Client: The target is a sigma-70 family RNA polymerase sigma factor from Actinomycetota.

Its sequence is: MENVSGEAGAAVDAAAVARVAGGDAVALRELYDRYGKVIYSFAYRLTHDATLSEECVQDVFVALWRRAADFDPTRARLTTWLFVVARNRAIELGRQKARRPELREALEPVGSEPDPAELVAVADESQRMAEAMAELPEEQLVVLRLSYFDGLSHSEIAEVIGIPLGTVKGRMRLALERLRSLSDTYDLRAG

The starting minibinder is: SLTREEKREINRPMMEGLGNEVKEAYKEYKESGGDKEALKNLSFAIAIFYYALIYFILWVFDD

This is the structural model for those sequences.
């Protein structure tokens, strides 16, 4: 009862953001400790560059520091805000790395950051990915769910659902190949 | 290098938060009797959840 996952975290996050808005650097560090690694891993999937991923994490938390007073927990959860900001920063950083050194880059606006209310473009991409995920064969979805959310090894999955280990591995491989294809549509890699 | 369990634990706070956004949007949609704006918010929350989930699954199982 007392460990209501996520809802307790949302209330803790909202309280921490309010403290950040009041200038509490300890609260910012708490949020960084909670979310910094996941933001890094996400940025790395988009940029494939450790330096850009570190920069993305820094930019996200600088944005949070600057924008905490404007944060409205009734309009968006912190995790949604962090995810969208991280995505947008990683895309921009990857584009800057890929851009030719031209005057066009020197003329681009500086310091423009999206707010949670500007989530429309992310929603369109996310909707297509959600639809593709839902179209995976059910047997692949089952194996993904048991592996990712329940943490079962492939051999444990084979025992639980009563199929050969090789079949579990094959279903995981096919599922992951499909997900990689989806993510490549939105990756910033030049290839 | 990180184990798959360590990677899942790193992802957990974000995935839990995004999942809770879906749960709360669903509750608001039901309480509104199917309001159009509430449905739009629910659809967005679901889409964000799956977008993040795809990237986090790929990270956990990336060899």
């Amino acid at each position: 009862m007392e460990n209501v996952s996520g809802e307790a975290g949302a209330a803790v996050d909202a309280a921490a953001v309010a403290r950040v808005a009041g200038g509490d650097a300890v609260a910012l560090r708490e949020l960084y400790d909670r979310y910094g690694k996941v933001i890094y891993s996400f940025a790395y999937r988009l940029t494939h560059d450790a330096t850009l991923s570190e920069e993305c994490v820094q930019d996200v938390f600088v944005a949070l520091w600057r924008r905490a007073a404007d944060f409205d927990p009734t309009r968006a959860r912190l995790t949604t805000w962090l995810f969208v900001v991280a995505r947008n920063r990683a895309i921009e950083l990857g584009r800057q790395k890929a851009r030719r050194p031209e005057l066009r880059e020197a003329l681009e606006p500086v310091g423009s950051e999206p707010d949670p209310a500007e989530l429309v473009a992310v929603a369109d991409e996310s909707q297509r990915m959600a639809e593709a995920m839902a179209e995976l064969p059910e047997e692949q979805l089952v194996v993904l769910r048991l592996s990712y959310f329940d943490g079962l090894s492939h051999s444990e999955i084979a025992e639980v659902i009563g199929i050969p280990l090789g079949t579990v591995k094959g279903r995981m491989r096919l599922a992951l190949e499909r997900l990689r294809s989806l993510s490549d549509t939105y990756d910033l890699r030049a290839g | 290098s990180l184990t798959r369990e360590e990677k899942r634990e790193i992802n957990r706070p974000m995935m839990e938060g995004l999942g809770n956004e879906v749960k709360e949007a669903y509750k608001e949609y039901k309480e509104s009797g199917g309001d159009k704006e509430a449905l739009k918010n629910l659809s967005f929350a679901i889409a964000i959840f799956y977008y993040a989930l795809i990237y986090f699954i790929l990270w956990v199982f990336d060899d």

Consultant: Every structure and outcome here is a model's prediction, not a laboratory measurement.

Client: What happens with asparagine in place of the binder's Leu18?

Consultant: That variant is predicted to bind far more weakly. Leu18, in the first helix, rests against the target's Thr79 and Thr80, and with asparagine the model cannot place the binder reliably. A polar amide probably makes a poor replacement for that nonpolar contact. The starting design remains the template, the best design so far, on which each variant is built.

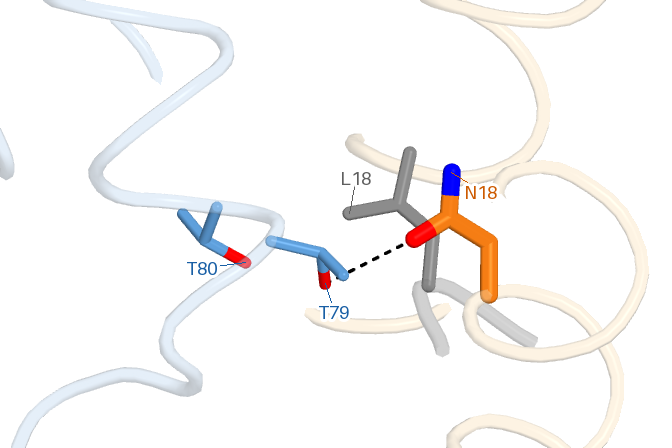
Asparagine (orange) in place of Leu18 (gray), with the target's Thr79 and Thr80 in blue. Each close-up shows one of several predicted models, with close polar atoms joined by dashes; the discussion ignores those that don't recur across predictions.

Client: And alanine in place of Leu58?

Consultant: It is predicted to impair binding severely. Leu58, in the second helix, sits against the target's Leu179, Arg45 and Arg180. The variant has no dependable bound arrangement, plausibly because a methyl group cannot fill the space leucine occupies.

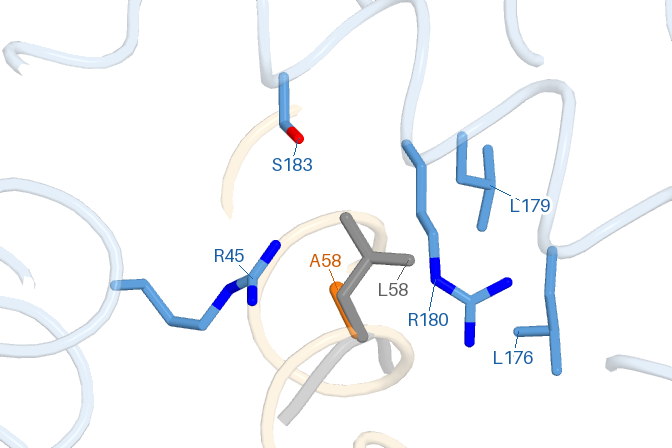
Alanine in place of Leu58, with the target's Arg45, Leu179 and Arg180.

Client: What about glutamine in place of Ala52?

Consultant: By the model, this variant is less likely to bind. Ala52 lies against the target's Phe83, and a longer, polar side chain may crowd that ring. The binder's placement becomes uncertain, so crowding is only an inference.

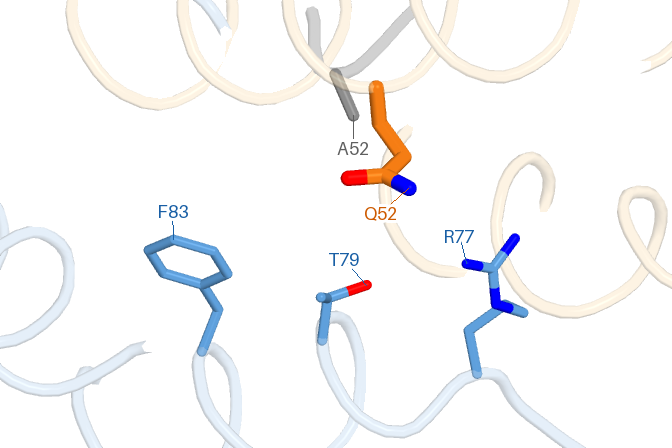
Glutamine in place of Ala52, with the target's Arg77, Thr79 and Phe83.

Client: How does aspartate in place of Leu58 fare?

Consultant: Predicted binding is much weaker, and no convincing complex emerges. The target's Arg45 and Arg180 might seem to invite a negative charge, but leucine also touches the target's Leu179. Together with the alanine result, this suggests that the site needs nonpolar bulk.

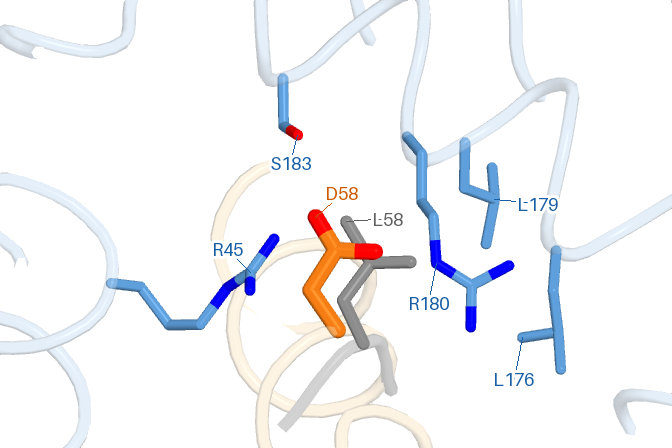
Aspartate in place of Leu58, with the target's Arg45, Leu179 and Arg180.

Client: What does proline in place of Val60 do?

Consultant: The substitution is predicted to impair binding greatly. Val60 leans on the target's Tyr148, whereas the variant's position is unresolved. Proline lacks the backbone hydrogen-bond donor that a helix uses, so it may distort the end of the second helix.

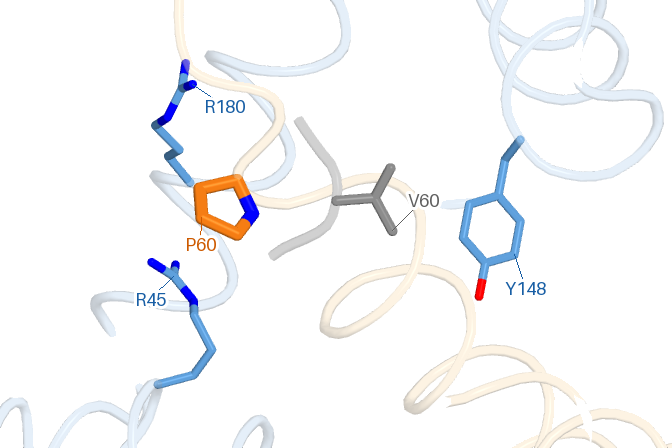
Proline in place of Val60, with the target's Arg45, Tyr148 and Arg180.

Client: And aspartate in place of Glu24?

Consultant: This variant is predicted to bind more tightly. Glu24 lies near the target's Glu7, a like charge, while the shorter aspartate forms a salt bridge with the target's Arg77. Trading repulsion for attraction probably helps. Elsewhere, the binder's Met14 and Leu18 gain contact with the target's Phe83, though the binder's Glu16 loses a hydrogen bond to the target's Ser5. The variant becomes the template.

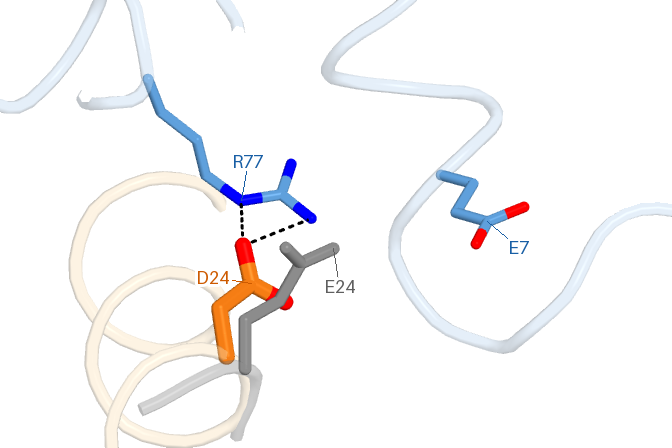
Aspartate in place of Glu24, with the target's Glu7 and Arg77.

Client: What comes of lysine in place of Asn41?

Consultant: It is predicted to improve binding. Asn41, in the second helix, has no consistent partner on the target, but lysine donates a hydrogen bond to the backbone of the target's Arg75. Its greater reach seems to extend the interface. Lys41 joins Asp24 in the template.

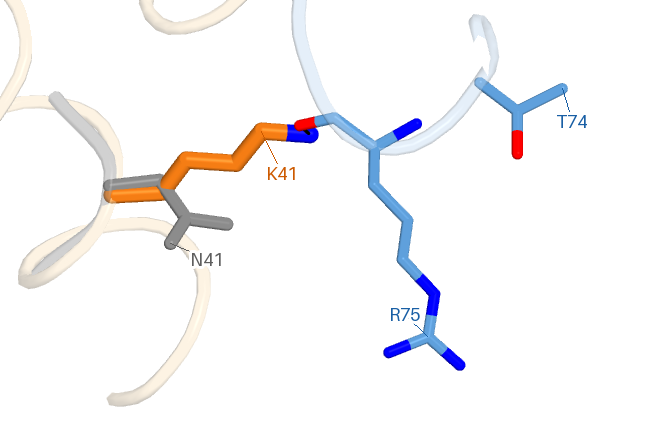
Lysine in place of Asn41, with the target's Thr74 and Arg75.

Client: How about phenylalanine in place of Tyr50?

Consultant: Predicted binding is about the same. Either ring covers the target's Ala130 and Met133, which suggests that the hydroxyl adds little. The template keeps tyrosine.

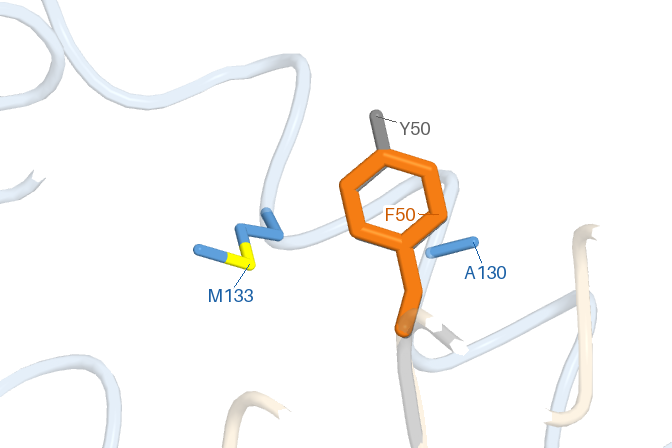
Phenylalanine in place of Tyr50, with the target's Ala130 and Met133.

Client: And aspartate in place of Glu21?

Consultant: The model makes this variant far less likely to bind. In the template, Glu21 touches the target's Ala76 and hydrogen-bonds to its Thr80 and the backbone of its Arg77. Aspartate keeps the Thr80 bond and touches Arg77, but appears too short for the backbone bond. The binder also loses the links from Lys41 to the target's Arg75 and from Leu53 to the target's Met133. Glutamate stays.

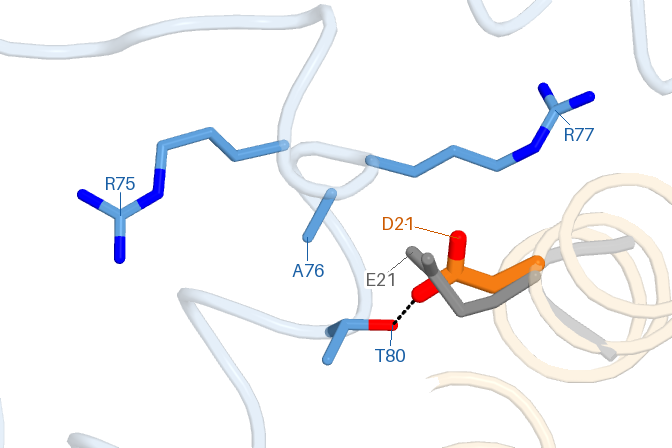
Aspartate in place of Glu21, with the target's Arg75, Ala76, Arg77 and Thr80.

Client: What is the effect of arginine in place of Ile48?

Consultant: Much weaker binding is predicted. Ile48 meets the target's Phe83, and arginine touches both that ring and the target's Thr80. However, the binder's Glu21 and Lys41 lose their hydrogen bonds to the target's backbone, and Glu21 leaves the target's Ala76. Fitting a long, charged group into this largely nonpolar patch probably disturbs its neighbors, and the template is unchanged.

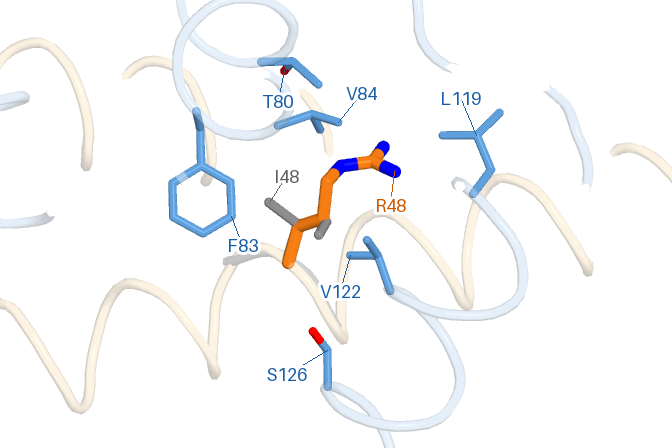
Arginine in place of Ile48, with the target's Thr80, Phe83 and Val84.

Client: What about phenylalanine in place of Tyr55?

Consultant: The variant is predicted to bind about as well as the template. The ring retains the target's Phe42, Arg45, Leu46, Met129 and Ser183 as partners and adds Tyr186. Tyrosine's hydrogen bond to the Ser183 backbone disappears, as does the bond from the binder's Lys41 to the target's Arg75. The ring's broad contact apparently matters more than its hydroxyl. Tyr55 stays.

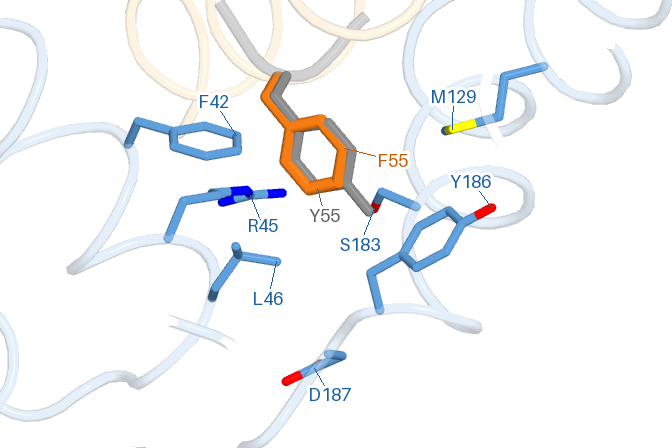
Phenylalanine in place of Tyr55, with the target's Phe42, Arg45, Leu46, Met129, Ser183 and Tyr186.

Client: And tyrosine in place of Phe61?

Consultant: By the model, that design is more likely to bind. The ring still nestles against the target's Tyr148, Met172 and Leu176, and the residue now hydrogen-bonds to the target's Ser147 side chain and the backbone of Ser147 and Tyr148. The added hydroxyl seems to find polar partners without sacrificing the aromatic fit. Tyr61 is carried into the template.

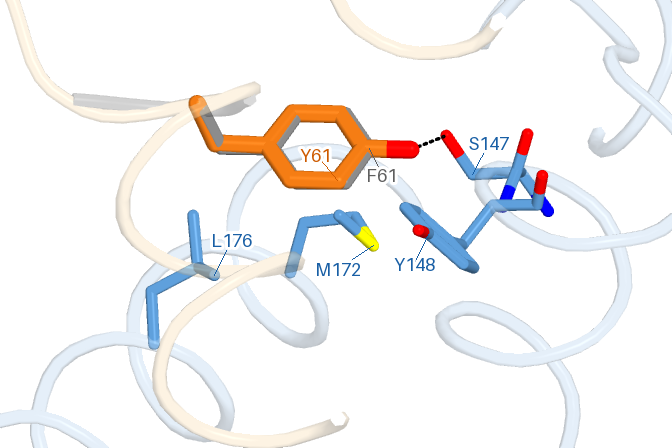
Tyrosine in place of Phe61, with the target's Ser147, Tyr148, Met172 and Leu176.

Client: How does methionine in place of Ile54 compare?

Consultant: It leaves predicted binding essentially unchanged. Both side chains contact the target's Met129, Met133 and Leu179, and methionine also reaches Leu182 and Ser183. The binder's Pro13 picks up the target's Arg34, but its Leu53 and Tyr55 lose their packing against Met133 and Ser183, respectively. Gains and losses may cancel, and the template retains isoleucine.

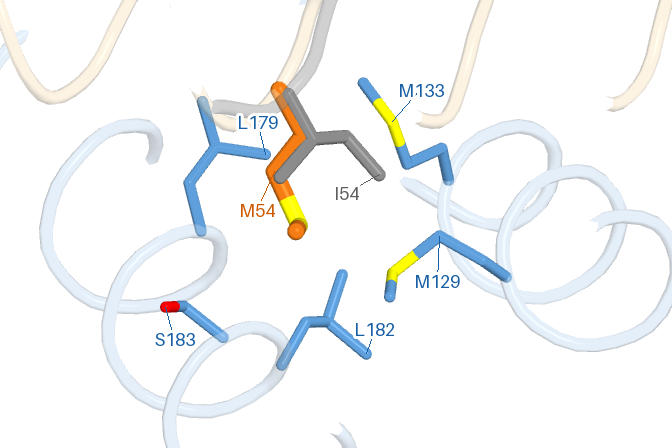
Methionine in place of Ile54, with the target's Met129, Met133, Leu179, Leu182 and Ser183.

Client: What happens with leucine in place of Tyr55?

Consultant: This substitution is predicted to impair binding sharply. Leucine still touches the target's Phe42, Arg45 and Leu46, but no longer its Met129, Ser183 or Asp187, and the hydrogen bonds to the last two vanish. The binder's Met14, Tyr51 and Leu53 also lose contacts, although its Asn11 gains a hydrogen bond to the target's Ser41. Since phenylalanine is tolerated here, the missing ring is a likelier cause than the missing hydroxyl. Tyrosine remains.

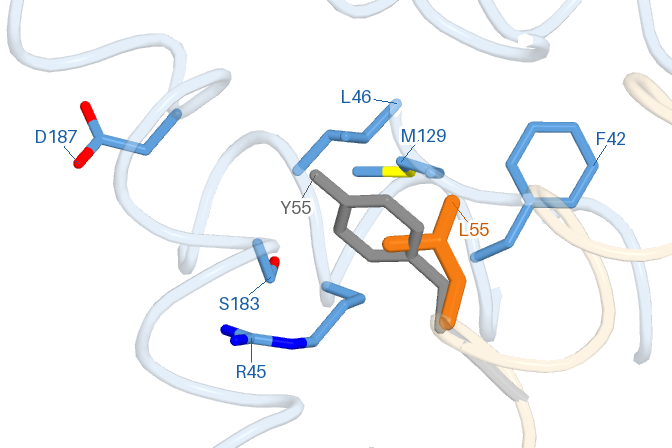
Leucine in place of Tyr55, with the target's Phe42, Arg45, Leu46, Met129, Ser183 and Asp187.

Client: And serine in place of Phe44?

Consultant: The model finds it about equally likely to bind. Phe44 rests on the target's Ala123, which serine only grazes. That contact seems to contribute little despite the size of the ring. The template keeps phenylalanine.

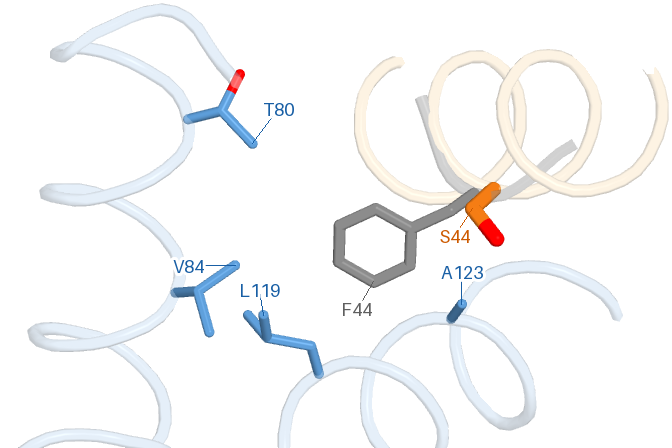
Serine in place of Phe44, with the target's Leu119 and Ala123.

Client: Which design comes out best overall?

Consultant: The template carrying Asp24, Lys41 and Tyr61, which is predicted to bind far more tightly than the starting design.

Its sequence is: SLTREEKREINRPMMEGLGNEVKDAYKEYKESGGDKEALKKLSFAIAIFYYALIYFILWVYDD

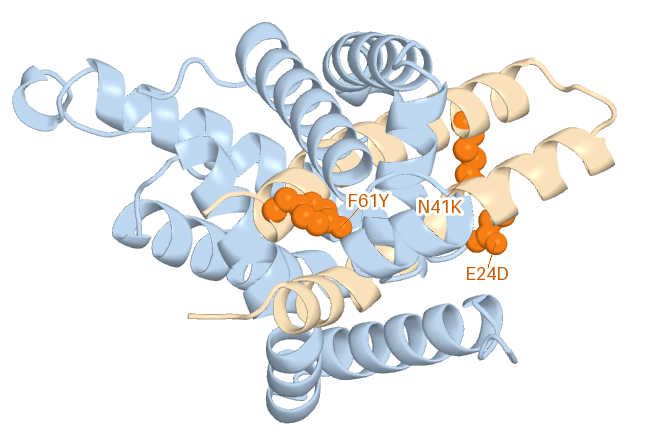
The whole final complex, with the target in pale blue, the binder in pale orange, and the binder's Asp24, Lys41 and Tyr61 side chains as orange spheres.

Client: So what does this target want from a binder?

Consultant: The predictions favor a closely fitted, largely nonpolar core. On the binder, that means leucine at 18 by the target's Thr80 and Phe83, isoleucine at 48 and a small alanine at 52 against that same Phe83, an aromatic ring at 55 spanning the target's Phe42 and Met129, and leucine at 58 beside its Leu179.

Around that core, they favor polar groups with suitable reach: glutamate at 21 for the target's Thr80 and Arg77 backbone, aspartate at 24 for the charge of Arg77, lysine at 41 for the target's Arg75 backbone, and tyrosine at 61 for its Ser147 and Tyr148. There is latitude for serine at 44, phenylalanine at 50 or 55, or methionine at 54, each taken singly.

They argue against putting polar or charged side chains at 18, 48, 52 or 58, shortening 21 or 58, removing the ring at 55, and introducing proline into the helix at 60.